# Designing a nanobody against the sulfur carrier subunit of molybdopterin synthase

An arginine on a helix, flanked by a loop bearing a phenylalanine and by a pair of acidic residues beyond it, marks this site on the molybdopterin synthase sulfur carrier subunit from Bacillales. The binder is a nanobody, numbered sequentially along its chain rather than by an antibody scheme. Every structure and outcome here is computed, and none has been checked by measuring binding.

Target sequence: MITVHYFARLRELTGKGEESLDRAPLTVEELLDWAEATYPGFGKETIHVAVNEEYARKEDVIQAGDVCAFIPPVSGG

Starting nanobody: QVQLVESGGGLVQAGGSLRLSCTASGRISDDDEMAWFRQAPGKEREFLATVEWGSGRAYYMDSVKGRFTISRDKGKNTVYLQMDSLKPEDTAVYYCTAYLFSGRLHIYWGQGTQVTVSS

A model of the two together, with the target as the first chain:
């Protein structure tokens, strides 16, 4: 199980502040692909991912027990 | 290090309004975000609304959309939750949060403020 936090527009899009997933181990890229497939309009190309409070690269591997966050860019208002 | 202090809670009649405030001690940057959650007795913590610090743009859960308005005042380092058309089911402890994204992710929580809505 991993925990995923949503921020900004992603909170509205998903209807959630966070959720648990039973998908570890997986890469950051695979997590982004899951989110895009799950939530239409996710826009994975603009989203930064933090794993355990550290920004991660797409090839980084997420393990069970990790806490992830999807951080979209600041909106243009 | 950021500390958050909520205020403005209290007892209100159904259909009434309250405005919650949360003042941060420490810098909140334009890329950062502040939010409100609540937790009713015996229930899980529920996300309500969030505001982007720089733009002021807000995002809401459907359960409060149209009734609650989140806003911020950068000069006072404060986020607000205007709660209108309150219902008894809005009774909860309301928590302010801050999410700082620069360098690494930091998450801060306030102590909570009680809101009680009577019928």
């Amino acid at each position: 199980m991993i925990t995923v936090h949503y921020f900004a527009r992603l909170r509205e899009l998903t209807g959630k502040g966070e959720e648990s997933l039973d998908r570890a181990p997986l890469t950051v890229e695979e997590l982004l692909d899951w989110a895009e497939a799950t939530y239409p309009g996710f826009g994975k190309e603009t989203i930064h991912v933090a794993v355990n409070e550290e920004y991660a690269r797409k090839e980084d591997v997420i393990q069970a027990g990790d806490v992830c966050a999807f951080i979209p860019p600041v909106s243009g208002g | 290090q950021v500390q958050l202090v909520e205020s403005g809670g209290g007892l209100v009649q159904a259909g009434g309004s309250l405005r919650l405030s949360c003042t941060a001690s420490g810098r909140i940057s334009d890329d950062d975000e502040m939010a409100w959650f609540r937790q009713a007795p015996g229930k899980e913590r529920e996300f309500l609304a969030t505001v982007e610090w720089g733009s002021g743009r807000a995002y809401y859960m459907d359960s409060v959309k149209g009734r609650f308005t989140i806003s911020r005042d950068k000069g006072k380092n404060t986020v607000y939750l205007q709660m209108d058309s309150l219902k008894p089911e809005d009774t909860a402890v309301y928590y302010c949060t801050a999410y700082l994204f620069s360098g690494r992710l930091h998450i801060y929580w306030g102590q909570g403020t009680q809101v009680t809505v009577s019928s």

That arginine is the target's Arg11, and the starting nanobody surrounds it with Glu33, Phe47, Thr50 and Tyr99. The binder's CDR3 loop covers the target's Phe7 and reaches Glu53 and Glu54, while CDR2 lies near Ala8, Glu12 and the C-terminal tail. Each round makes one replacement in the running best.

Round 1. Tyr99→Leu, in CDR3, comes out far behind in the prediction. The tyrosine packs against the target's Phe7 and Arg11 and hydrogen-bonds to the arginine. With leucine, the binder has no reliable placement on the target. A purely hydrocarbon side chain may be a poor neighbor for Arg11's charge.

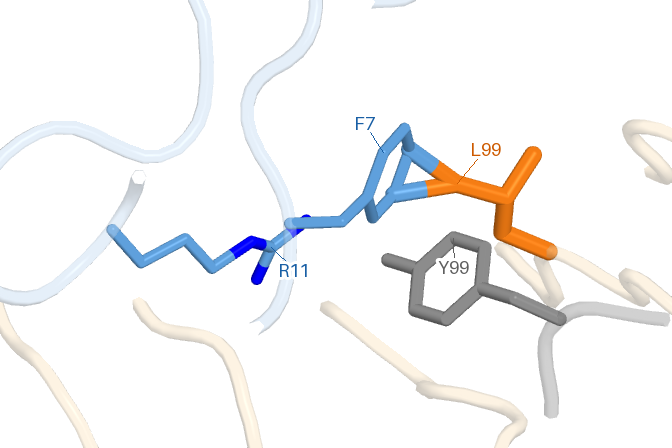
Tyr99→Leu beside Phe7 and Arg11, with the old side chain gray, the new one orange and target residues blue. Dashes in these pictures mark polar contacts in a single prediction; only those that persist from model to model count as bonds in the text.

Round 2. Asp31→Val, in CDR1, comes out ahead and becomes the running best. The aspartate rests on the target's Val74, whereas the valine makes no lasting contact. Elsewhere, the binder's Phe37 meets Arg11, its Arg45 forms a salt bridge with Glu18, and its Leu105 reaches Ile71. The benefit seems indirect, perhaps from a shift in how the nanobody sits.

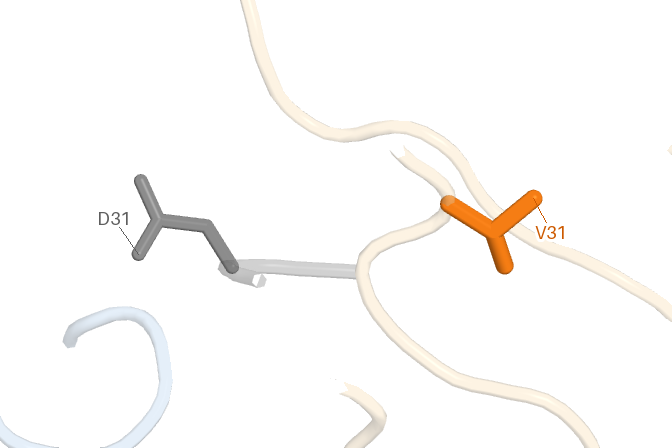
Asp31→Val, with the old binder laid onto the new pose and no target residue close enough to draw.

Round 3. Leu105→Tyr puts the design far behind. This CDR3 leucine nestles against the target's Phe7, Glu53 and Ile71, and its backbone hydrogen-bonds to that of Glu53. The tyrosine variant yields no trustworthy arrangement, possibly because the ring is too bulky for this spot.

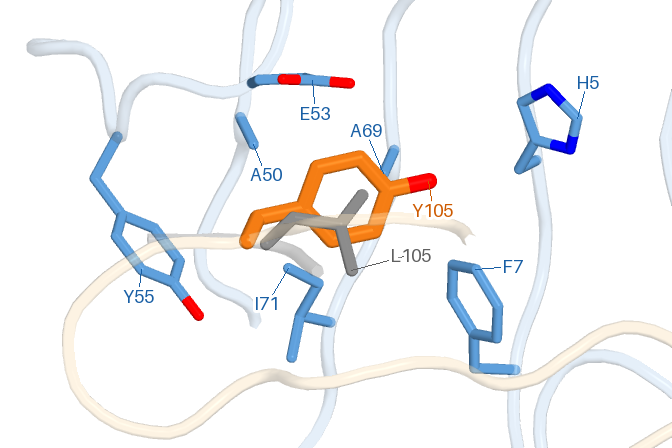
Leu105→Tyr among target residues including Phe7, Ala50, Glu53 and Ile71.

Round 4. With Glu52→His in CDR2, the design comes out behind. In the running best, the glutamate lies against the target's Ala8, while the histidine only grazes Val74. The ring probably fits this edge less well than a flexible chain does.

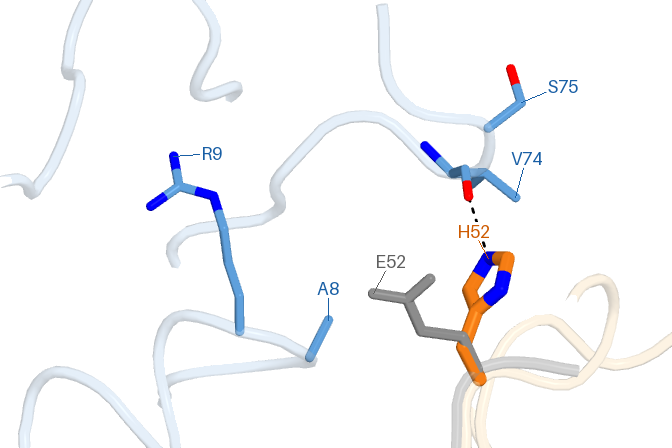
Glu52→His near the target's Ala8, Arg9, Val74 and Ser75.

Round 5. Gly103→Phe, in CDR3, falls behind in the prediction. Old and new residues alike merely brush the target's Tyr55. The binder's Ser102 gains a backbone hydrogen bond to Tyr55, but its Arg104 stops packing against Glu53. The added ring may disturb the loop without finding a surface to cover.

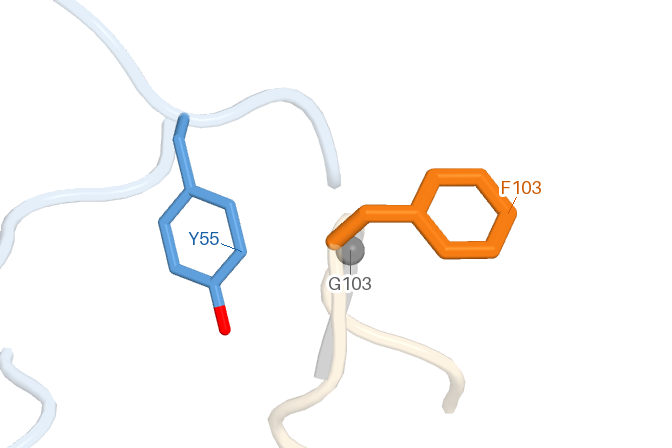
Gly103→Phe next to the target's Tyr55.

Round 6. Glu33→Gln, in CDR1, lands far behind. The glutamate packs against the target's Phe7 and Ala8, hydrogen-bonds to the Ala8 backbone and forms a salt bridge with Arg11. Glutamine has nearly the same shape but no charge, and the docking becomes uncertain, which suggests that the charge matters.

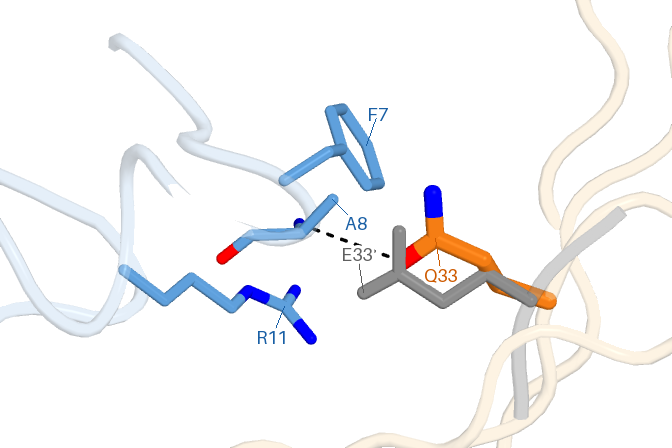
Glu33→Gln with the target's Phe7, Ala8 and Arg11.

Round 7. Leu105→Asp comes out far behind, with no convincing placement of the binder. The replacement would put a carboxylate where leucine covers the target's hydrophobic Phe7 and Ile71, right beside the acidic Glu53. Together with round 3, it points to a need for a nonpolar side chain of moderate size.

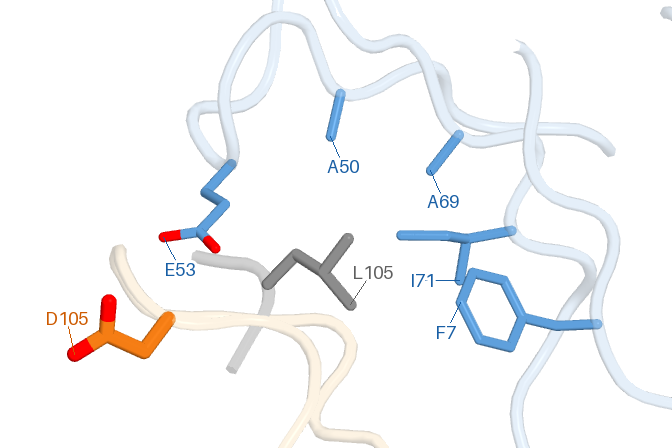
Leu105→Asp near the target's Phe7, Ala50, Glu53 and Ile71, with the variant laid onto the earlier pose.

Round 8. Phe101→Tyr, in CDR3, leaves the design behind the running best. Either residue packs against the target's Phe7, Ile71 and Val74 and makes a backbone hydrogen bond to Tyr55. The binder's Phe37 picks up Gly17, while its Arg104 loses its packing on Glu53. The contacts offer no clear explanation, though a hydroxyl may be unwelcome on so nonpolar a patch.

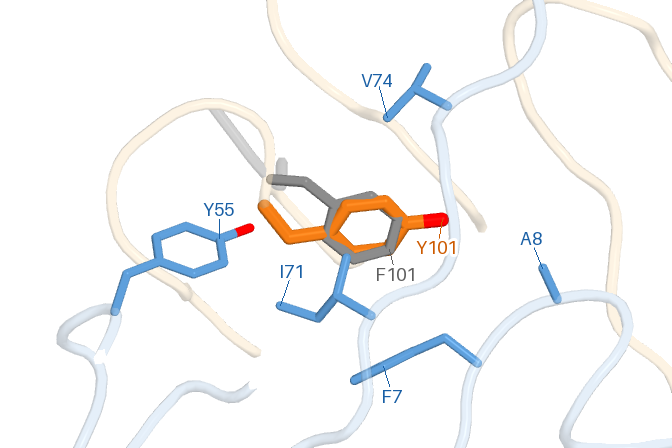
Phe101→Tyr among the target's Phe7, Ala8, Tyr55, Ile71 and Val74.

Round 9. Glu33→Gly drops far behind in the prediction. Glycine keeps none of the glutamate's hold on the target's Phe7, Ala8 and Arg11. The binder's Phe37 also leaves Arg11, and its Tyr59 leaves Ala8 and Arg9. New contacts, from the binder's Arg57 to Glu12 and Ile107 to Phe7, apparently cannot replace that anchor.

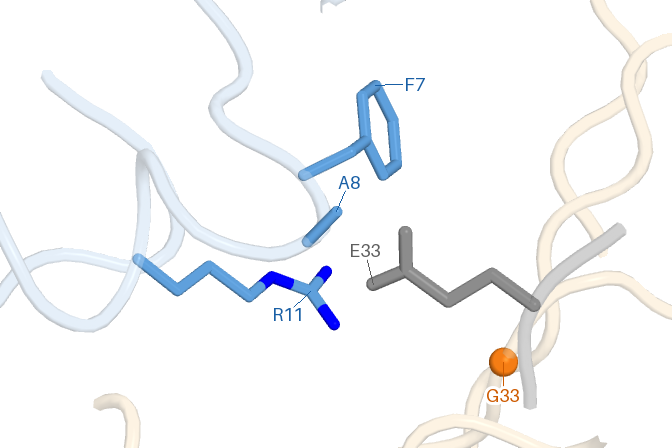
Glu33→Gly beside the target's Phe7, Ala8 and Arg11.

Round 10. Tyr99→Asn comes out ahead and is carried forward with Val31. Asparagine still touches the target's Phe7 but gives up tyrosine's packing and hydrogen bond with Arg11. Meanwhile the binder's Phe37 reaches Gly17, its Arg104 packs against Glu54, and its Ile107 meets Phe7. A smaller side chain that stays polar may let the surrounding surfaces settle closer.

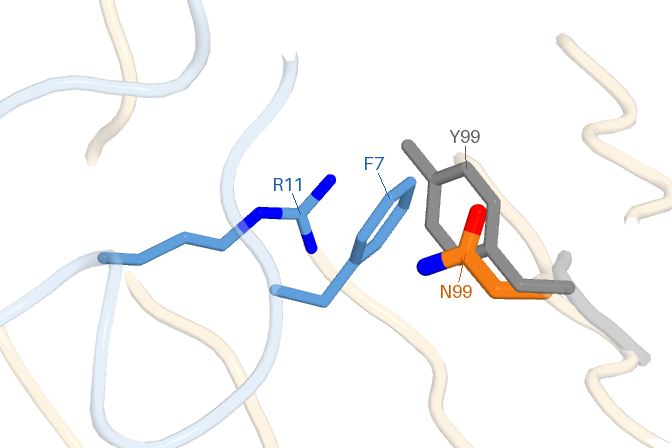
Tyr99→Asn beside the target's Phe7 and Arg11.

Round 11. The prediction puts Arg104→Tyr behind. This CDR3 arginine forms salt bridges with the target's Glu53 and Glu54, whereas tyrosine just skims Glu53 and Tyr55. The binder's Thr50 gains a hydrogen bond to Arg11, but its Leu105 stops packing on Glu53. The acidic loop appears to prefer a positive partner.

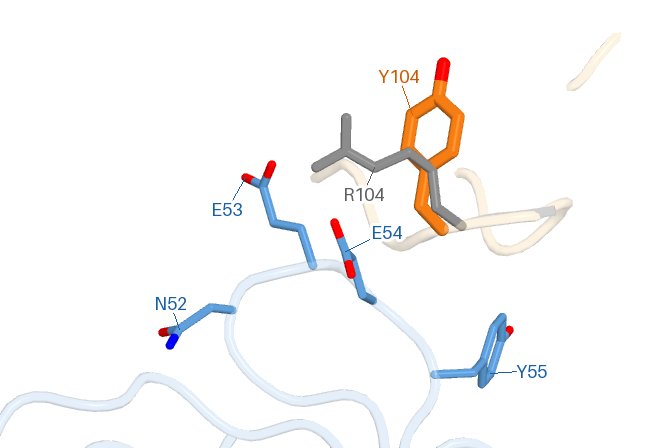
Arg104→Tyr facing the target's Asn52, Glu53, Glu54 and Tyr55.

Round 12. Asn99→Ile comes out behind, although isoleucine touches the target's Phe7 just as asparagine does. The binder's Thr50 gains a hydrogen bond to Arg11, while its Asp32 parts from Val74 and its Leu105 from Ile71. As with leucine in round 1, the likely trouble is a nonpolar group close to Arg11.

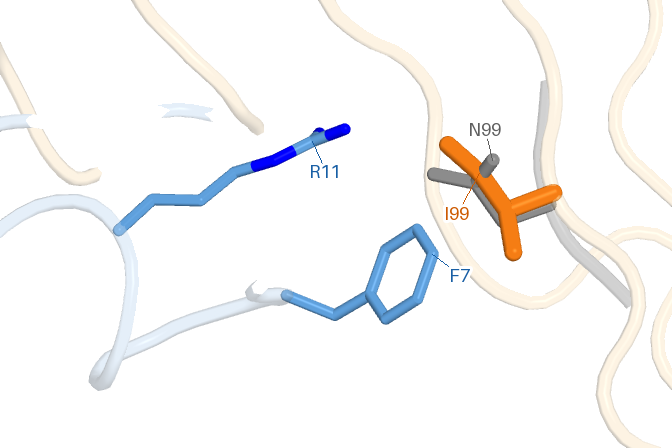
Asn99→Ile with the target's Phe7 and Arg11.

Round 13. Tyr59→His, in CDR2, also finishes behind. Histidine keeps tyrosine's packing against the target's Ala8, Arg9 and Glu12, and even adds a hydrogen bond to Glu12. These contacts do not account for the setback.

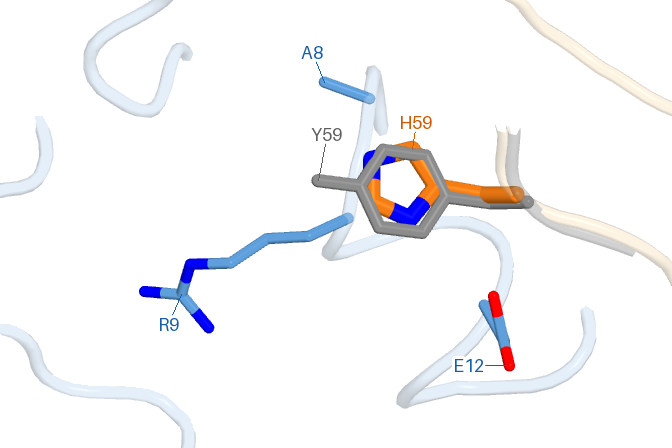
Tyr59→His against the target's Ala8, Arg9 and Glu12.

Round 14. Ile107→Val, in CDR3, comes out about level, so the running best keeps isoleucine. Both side chains lean on the target's Phe7, though the binder's Leu105 loses touch with Ala50. This position seems to tolerate a slightly shorter hydrophobic group.

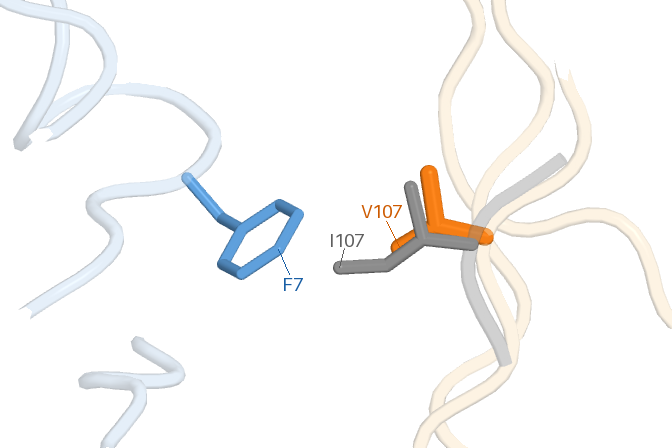
Ile107→Val next to the target's Phe7.

Round 15. Thr50→Phe, in CDR2, ends up far behind. Threonine sits against the target's Ala8 and Arg11, and phenylalanine extends that contact to Glu12. The binder's Phe47 gains Gly17 and its Arg57 pairs with Glu12, but its Phe37 leaves Arg11 and Gly17, and its Glu52 leaves Val74. The large ring probably wedges neighboring contacts apart.

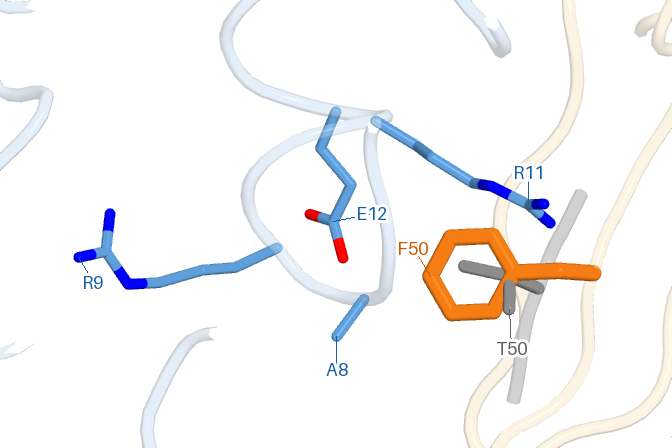
Thr50→Phe among the target's Ala8, Arg9, Arg11 and Glu12.

Round 16. Asn99→Asp moves ahead in the prediction and becomes the running best. Aspartate retains the contact with the target's Phe7 and adds a salt bridge to Arg11. The binder's Thr50 also hydrogen-bonds to that arginine, while its Asp32 lets go of Val74 and its Met61 of Gly15. Since the amide and the acid are so alike in shape, charge is the likely source of the gain.

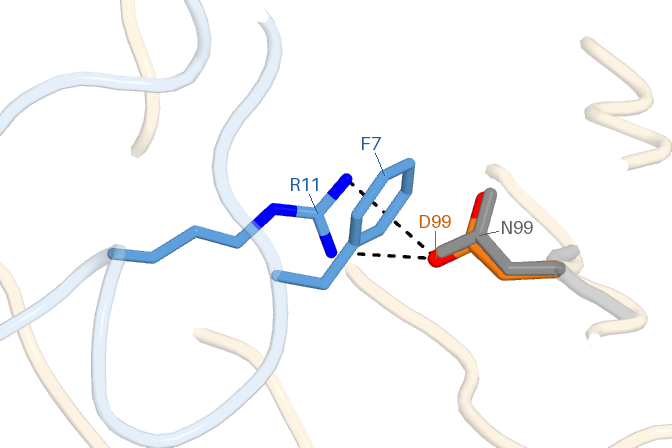
Asn99→Asp beside the target's Phe7 and Arg11.

Round 17. Tyr59→His, now with Asp99 in place, comes out roughly even and is not kept. Either ring packs against the target's Ala8, Arg9 and Glu12. The binder's Met61 regains Gly15, but its Asp62 comes close to the like-charged Glu12. Comparison with round 13 suggests that a replacement's effect can depend on the rest of the design.

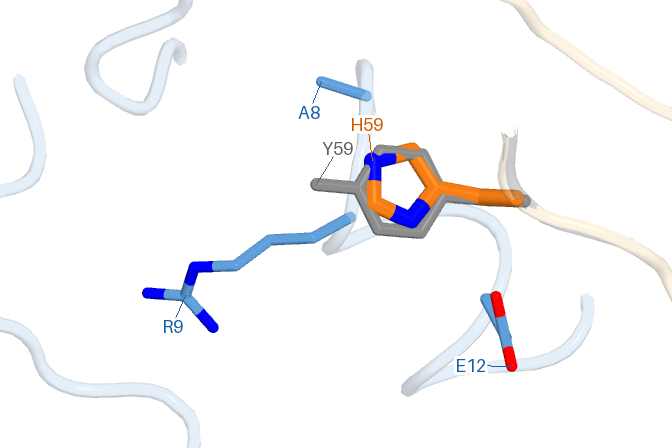
Tyr59→His near the target's Ala8, Arg9 and Glu12.

Round 18. Glu33→Asp comes out behind. Aspartate preserves the salt bridge to the target's Arg11 and the hydrogen bond to the Ala8 backbone, but loses glutamate's packing on Phe7 and Ala8. Charge seems to do much of the work here, with the longer side chain supplying a closer fit.

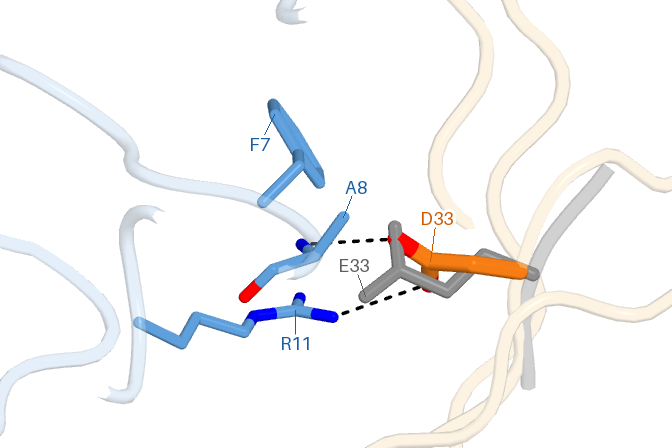
Glu33→Asp with the target's Phe7, Ala8 and Arg11.

The best design overall is the one from round 16, which differs from the start by Asp31→Val/Tyr99→Asp. It comes out far ahead of the starting nanobody in the prediction, and its modelled interface carries moderate confidence.

Final nanobody: QVQLVESGGGLVQAGGSLRLSCTASGRISDVDEMAWFRQAPGKEREFLATVEWGSGRAYYMDSVKGRFTISRDKGKNTVYLQMDSLKPEDTAVYYCTADLFSGRLHIYWGQGTQVTVSS

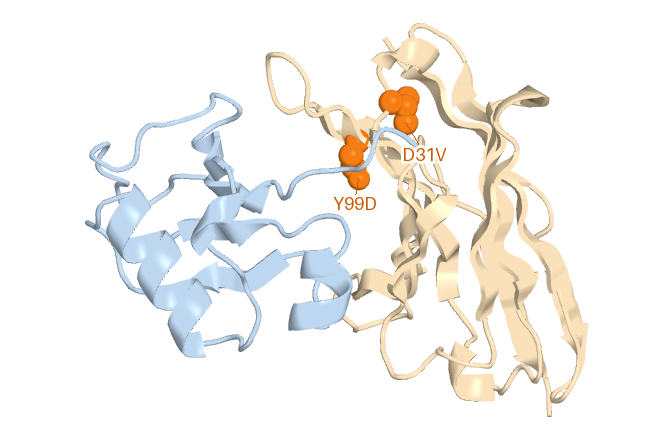
The whole final complex, with the target pale blue, the binder pale orange and the side chains that differ from the start as orange spheres.

So what does this target want from a binder? The predictions favor negative charge around its Arg11, supplied by the binder's long Glu33 and short Asp99, with a small Thr50 alongside. The nonpolar patch around the target's Phe7 and Ile71 is best covered by the binder's Phe101 and Leu105, with isoleucine or valine at 107. The target's Glu53 and Glu54 call for a positive partner such as Arg104. At the edges, the predictions favor valine over aspartate at binder position 31, and keeping Glu52 and Gly103, while histidine at 59 at best matches tyrosine.

In the binder, the predictions argue against neutralizing or shortening Glu33, placing leucine or isoleucine at 99, and adding a hydroxyl to Phe101. They also disfavor a bulky ring at 50 or 103, and either tyrosine or aspartate at 105.